Designing a minibinder against a DUF2190 family protein

The target is a DUF2190 family protein, with the sequence: MANTIFIAPAGKKIDVTELPAADTILPGTVGVLNNGNVALAGASAAGIKYIVGENVLGEIDQPYSAGETVQCHRPQSGEYYMVRLAASQTIARNAPLATAANGLVTAAGSNPVVAFADEAVTTGAGQTALIRVYIK

The starting minibinder is: MKLKKKDIIDKSEPFEFIDPDGKSYIIFHINGPFVLLDPGEEDEEELEEEFKELAIQKALSKFPDADKSNIYVNPLYLKHKGKYILFAEVFIKQ

Structure prediction before any mutation:
Amino acid sequence: MANTIFIAPAGKKIDVTELPAADTILPGTVGVLNNGNVALAGASAAGIKYIVGENVLGEIDQPYSAGETVQCHRPQSGEYYMVRLAASQTIARNAPLATAANGLVTAAGSNPVVAFADEAVTTGAGQTALIRVYIK
Amino acid sequence: MKLKKKDIIDKSEPFEFIDPDGKSYIIFHINGPFVLLDPGEEDEEELEEEFKELAIQKALSKFPDADKSNIYVNPLYLKHKGKYILFAEVFIKQ
């Protein structure tokens, strides 16, 4: 199991934007700019989106606290990341994903696509999970 | 600053990744030490190259049959509590 947010491609210097957290933020959530801070994206978010990077000295489930400096990835085509899938989802590989509440991702339906699933994942009620995605 | 083998700590167990072209990689993650990046201190580029070399040596230690030409290192300096920690993702192409 991956213990990082950025996964691929190989041979790339990982580049991040450092932003203060607006609130408690888990690695693997989708973020947006809010008053110079990174905040959790809401459902069907438009505009520039970040993927919140790992809190290196904690486990991948170690959140950033409000005011902490967050390592934010600006995803580029061809890159692979771990992101957090909302509860009650059945996602097939290559399914298009959109933002859900609280910086999670969900099946896109007709909403703006932010990433595509690179693996199949099923989440139960009240259960979220990390899912590998790729950026097209 | 001189990095030592003992300063490199495993962050993850190795796992497999298969890219869109079907190429297989083994990936693992490491941390180096905390560093201070002050003006007039050691060149950041030199420190990065030392870290990459130690990461390659770590990969060869884990996978002695690997060819060095198939090892890729994605370094990152991550800010944590007013200091930087060295971090890298290491790929071994199979």

All structures and binding outcomes here are computed predictions, with no affinity measurements behind them.

The first design is E48D, and predicted binding stays put. The swap shortens an acidic side chain in the binder's first helix. The starting sequence cannot be placed reliably on the target, and Asp48 finds no consistent partner, so the start remains the parent sequence.

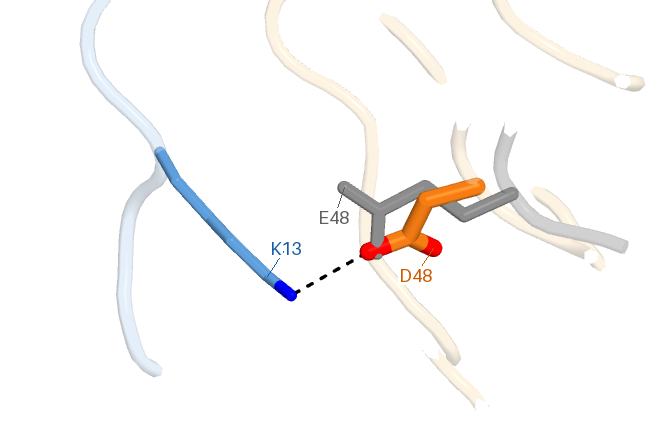
E48D near target Lys13, with the old binder overlaid on the new pose, the old side chain gray, the new one orange and target residues blue. Only one of the repeated predictions is pictured each time, with dashes for its possible hydrogen bonds; a bond that most other predictions lack is treated as absent in the text.

Next we look at F17W/H29M, and the predicted call is reduced binding. These swaps enlarge an aromatic in the binder's first strand and remove a polar ring from the second. Neither sequence docks convincingly, so contacts cannot explain the drop.

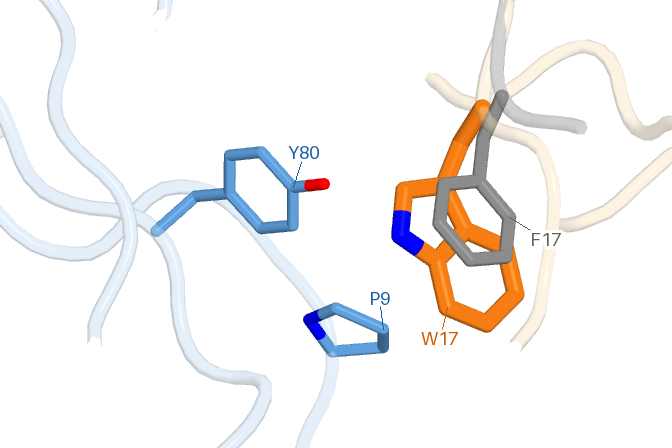
F17W with target Pro9 and Tyr80, the old binder overlaid on the new pose.

With N74Y/K79R in place, the binder is expected to bind about as before. Its third strand gains an aromatic and exchanges one positive group for another, but its placement remains uncertain. The parent sequence stands.

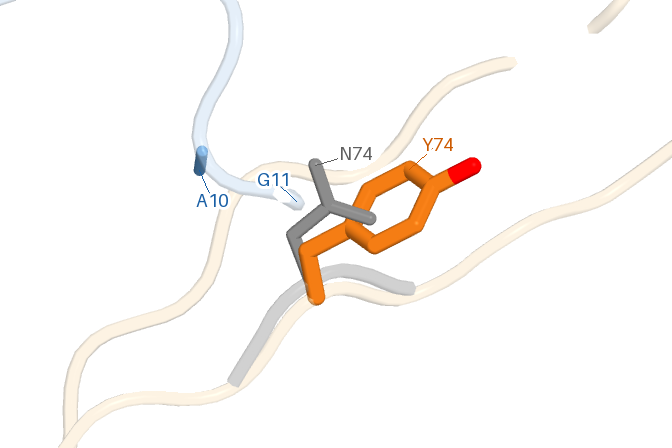
N74Y with target Ala10 and Gly11, the old binder overlaid on the new pose.

For F15L/E48L/L76E/F87V, the model gives essentially unaltered binding. Two strand aromatics become aliphatic, the helix loses a charge and the third strand gains one. Without a settled pose, this says little about any of these positions.

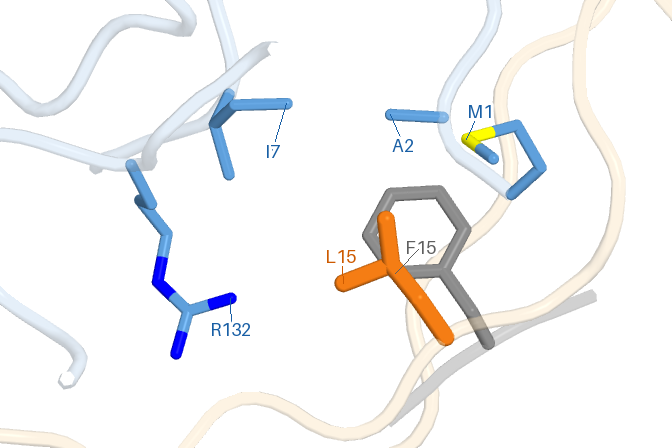
F15L with target Met1, Ala2, Ile7 and Arg132.

With P20V/H29Y/N74H/I85L, predicted affinity decreases. A loop proline becomes valine and three strand residues change alongside it. There is still no dependable interface to interpret, and the swaps are dropped.

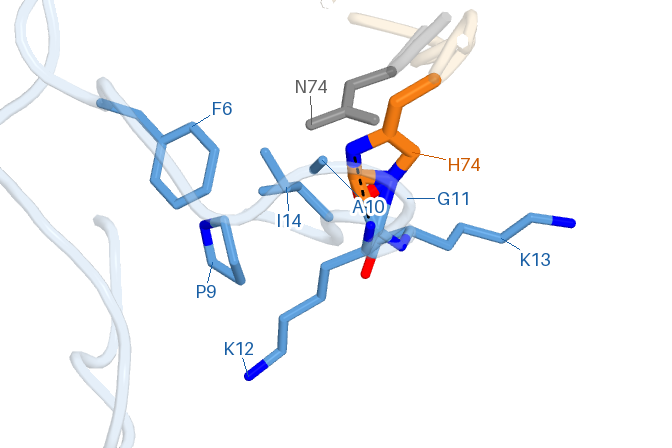
N74H with target Phe6 and the stretch from Pro9 to Ile14.

The next design is P20Q, and predicted binding goes up sharply. The binder now has a well-defined pose. Its loop residue Gln20 lies against target Tyr80 and Tyr134, makes a backbone hydrogen bond to that Tyr80, and hydrogen bonds to target Asp118. Glutamine probably helps by freeing the backbone from proline's ring and offering a long, neutral side chain that can donate to a carboxylate. This becomes the parent sequence.

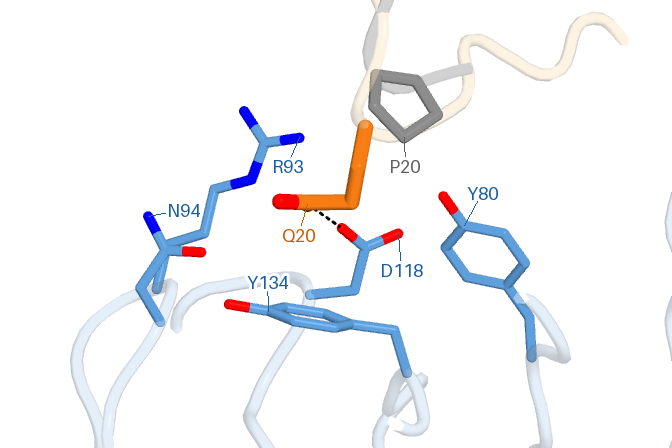
P20Q with target Tyr80, Arg93, Asn94, Asp118 and Tyr134.

Turning to D19L/E48S/I85N/F91L, the predicted call is little effect on binding. Binder Leu19 touches target Tyr80 as the aspartate did. Ser48 gives up the salt bridge to target Lys13, Asn85 keeps target Val56 but loses Leu57, and Leu91 keeps target Ala10 but loses Ile7. Binder Gln20 also shifts off target Asp118 and Tyr134 toward Gly78. New packing against target Phe6 and Ala8 may compensate, but the parent sequence stays.

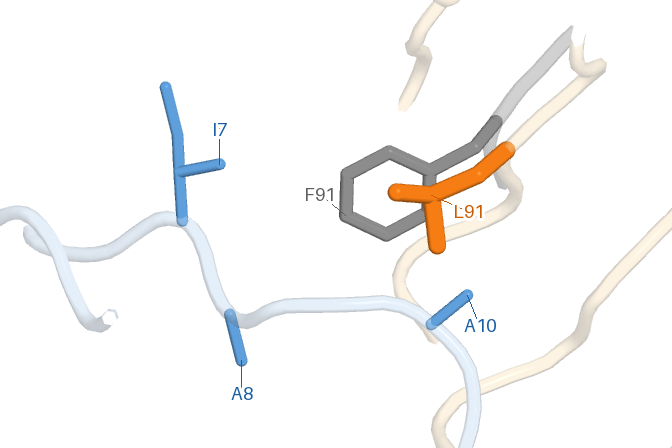
F91L with target Ile7, Ala8 and Ala10.

Once F15M/P75Q/K79E/E89D is introduced, the binder is predicted to hold the target more loosely. Binder Met15 trades target Met1 and Ile7 for Ala2, and Gln75 loses the proline's main-chain hydrogen bond with target Ile14. Binder Glu79 gains a hydrogen bond to target Thr69 but puts negative charge beside target Glu18. The shorter Asp89 keeps only target Phe6, losing Ile7, Ile14 and a bond to the Ala8 backbone. Any of these could contribute, and none is kept.

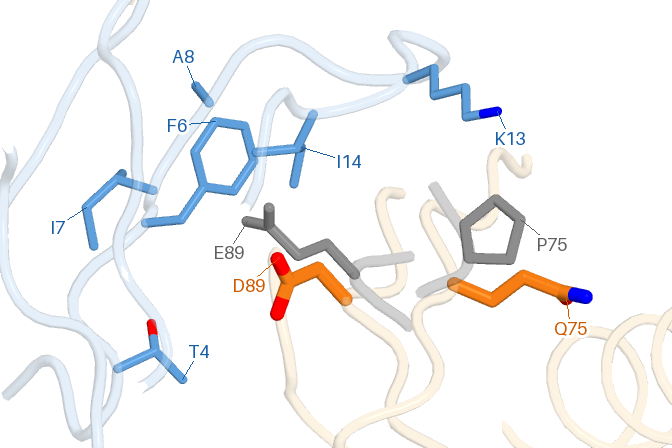
E89D and P75Q with target Thr4, Phe6, Ile7, Ala8, Lys13 and Ile14.

For F17S, the model gives severely impaired binding. In the parent sequence, the first-strand Phe17 rests against target Ile7, Tyr80 and Arg132. With serine, the whole pose becomes unreliable. Since this swap comes alone, it argues that the ring is an anchor, covering hydrophobic surface that a small hydroxyl side chain cannot.

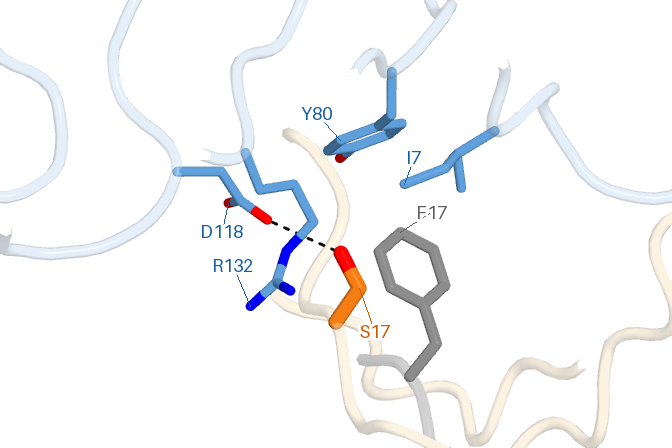
F17S with target Ile7, Tyr80, Asp118 and Arg132.

With F15W/Q20E/H29D/L78V, affinity is expected to decrease. The original residues touch widely separated parts of the target: Phe15 meets Met1 and Ile7, His29 meets Thr4, and Leu78 meets Val56 and Gln71. The variant no longer docks with confidence. Placing binder Glu20 where glutamine bonded to target Asp118 could cause repulsion, though its effect is not isolated. The parent sequence stands.

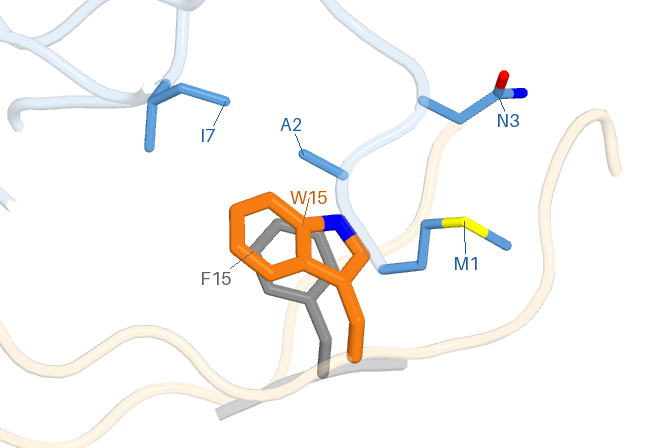
F15W with target Met1, Ala2, Asn3 and Ile7.

Next comes L78A/F87Y, and predicted binding goes up. In the binder's third strand, Ala78 keeps target Val56 while releasing Gln71. In the fourth, Tyr87 retains the phenylalanine's contact with target Ile14, adds Val56 and hydrogen bonds to Glu54. Binder Lys11 also reaches the backbone of target Gly58. Tyrosine seems suited to a hydrophobic patch bordered by an acid, and alanine may give it room, but the two effects cannot be separated. Both swaps enter the parent sequence.

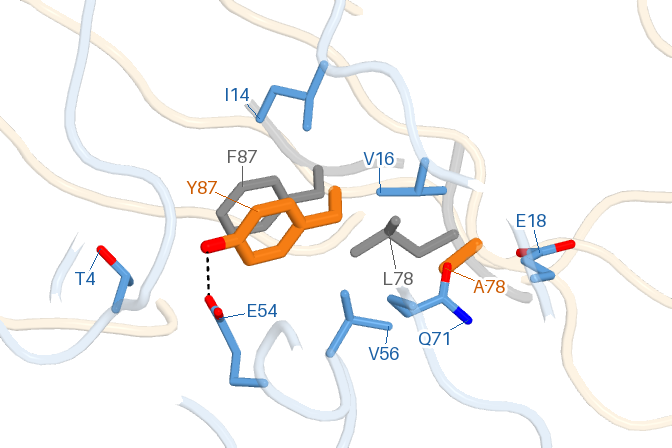
F87Y and L78A with target Thr4, Ile14, Val16, Glu18, Glu54, Val56 and Gln71.

We then look at F91P, and the predicted call is reduced binding. Binder Phe91 spans target Ala8, Pro9 and Ala10, whereas proline touches only Pro9. Binder Asn74 loses its bond to the target Pro9 backbone, and binder Glu44 its salt bridge to target Lys13. Proline lacks a backbone NH and fits strands poorly, so it may disturb its neighbours as well as covering less surface. It is dropped.

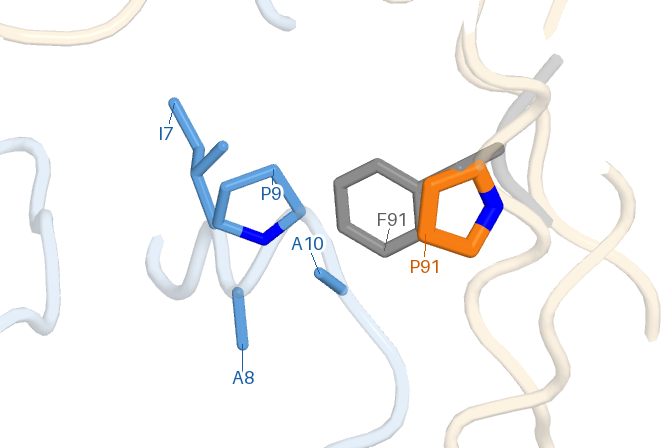
F91P with target Ile7, Ala8, Pro9 and Ala10.

Carrying F17M/L76N/I85D/F91I, the binder is predicted to bind far more loosely. No trustworthy pose survives. The Phe17 anchor and the Phe91 ring are gone, and polar groups replace binder Leu76, which lay on target Ile14 and Val16, and binder Ile85, which lay on target Leu57. The combined loss of hydrophobic packing is a likely cause, and the parent sequence stays.

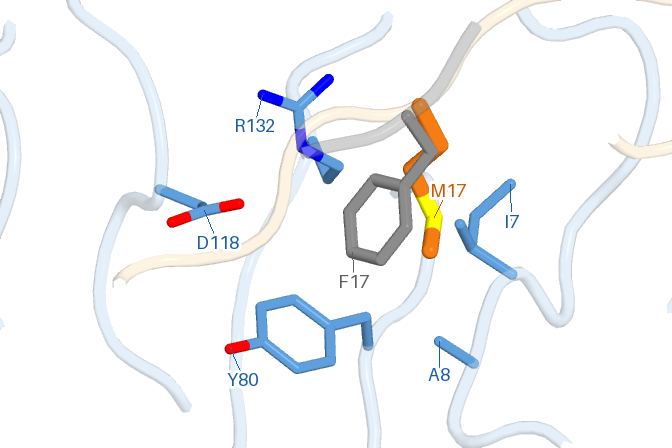
F17M with target Ile7, Ala8, Tyr80, Asp118 and Arg132, the variant overlaid on the earlier design's pose.

For S12T/N31I/H80Y/F91H, the model gives improved binding. Binder Thr12 and Ile31 only graze target Asn3 and Val56, respectively, as their predecessors did, and the binder's new Tyr80 takes over the histidine's packing on target Leu57. Binder His91 gives up target Ala8 and Pro9 but keeps Ala10 and hydrogen bonds to the Ile7 backbone. A polar ring plausibly suits this exposed main chain, though the credit belongs to the set. All four swaps enter the parent sequence.

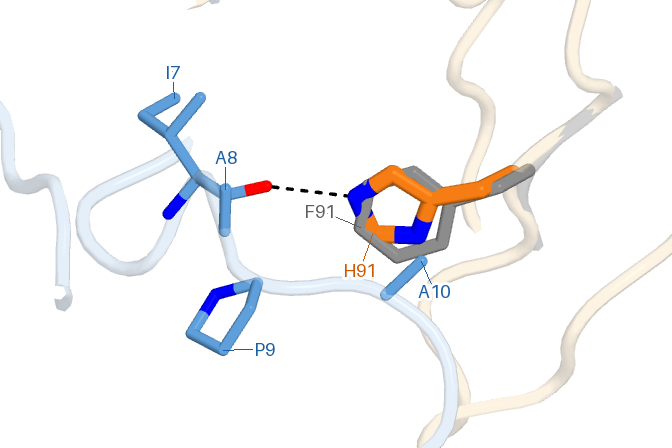
F91H with target Ile7, Ala8, Pro9 and Ala10.

With F15Y/I18L/Y25T/Y84W, predicted affinity decreases steeply. Binder Tyr15 adds target Met1 and a hydrogen bond to Arg132, and Trp84 newly reaches target Glu18. Binder Leu18 brushes target Arg132 instead of Asp118, while Thr25 loses a faint touch on target Ala10. More tellingly, binder Asp19 and Gln20 both come off target Tyr80, backbone hydrogen bond included. The new contacts apparently cannot make up for that loss, and the swaps are discarded.

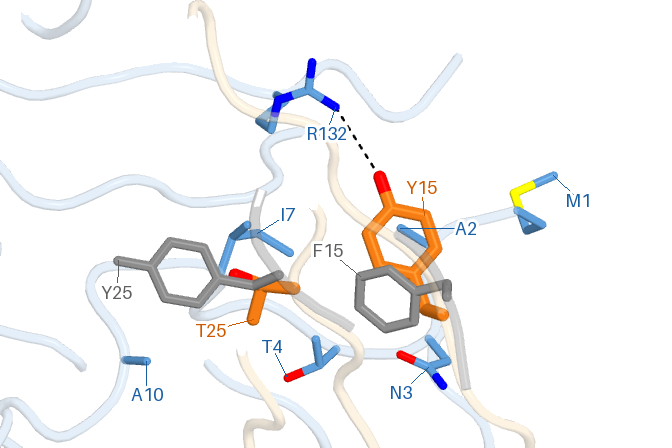
F15Y and Y25T with target Met1, Ala2, Asn3, Thr4, Ile7, Ala10 and Arg132.

The next design is E13D/E89N, and predicted binding goes down. Binder position 13, in a loop, has no stable partner either way. Asn89 keeps target Phe6 but loses Ile7, as Asp89 did, suggesting that glutamate's length matters. Binder Asn74 also loses packing on target Ala10 and Lys12, and binder Glu44 its salt bridge to target Lys13. The parent sequence stands.

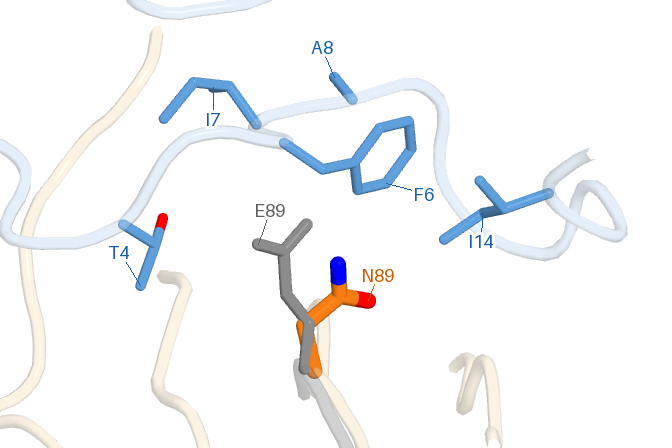
E89N with target Thr4, Phe6, Ile7, Ala8 and Ile14.

The best design overall is therefore S12T/P20Q/N31I/L78A/H80Y/F87Y/F91H, with a confidently modelled interface and far better predicted binding than the start. Its sequence is: MKLKKKDIIDKTEPFEFIDQDGKSYIIFHIIGPFVLLDPGEEDEEELEEEFKELAIQKALSKFPDADKSNIYVNPLYAKYKGKYILYAEVHIKQ

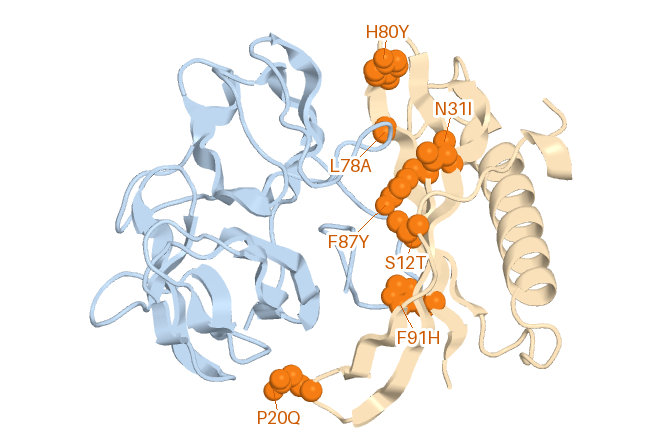
The whole final complex, with the target pale blue, the binder pale orange and side chains that differ from the start as orange spheres.

The predictions most clearly favor a large hydrophobic ring at binder position 17, against target Ile7, Ala8, Tyr80 and Arg132, and a neutral glutamine at 20, by target Tyr80, Tyr134 and Asp118. These rest on single swaps, while the other preferences come largely from grouped swaps and modelled contacts.

Along the target's N-terminal stretch, the predictions favor Phe15 and the long Glu89 against Ile7, a hydrogen-bonding ring such as His91, Asn74 bonding to the backbone of Pro9, Gly11 and Lys12, and Pro75 pairing with Ile14. Binder Leu76 covers target Ile14 and Val16, with Glu44 and Glu48 facing target Lys13. Around target Val56 and Leu57, they favor binder Ala78, Tyr80 and Ile85, with Tyr87 bonding to target Glu54 and Lys11 to the nearby backbone. They argue against a small polar residue at binder position 17, proline at 20 or 91, shortening 89, acids facing target Glu18 or Asp118, and any change that pulls binder residues 19 and 20 away from target Tyr80.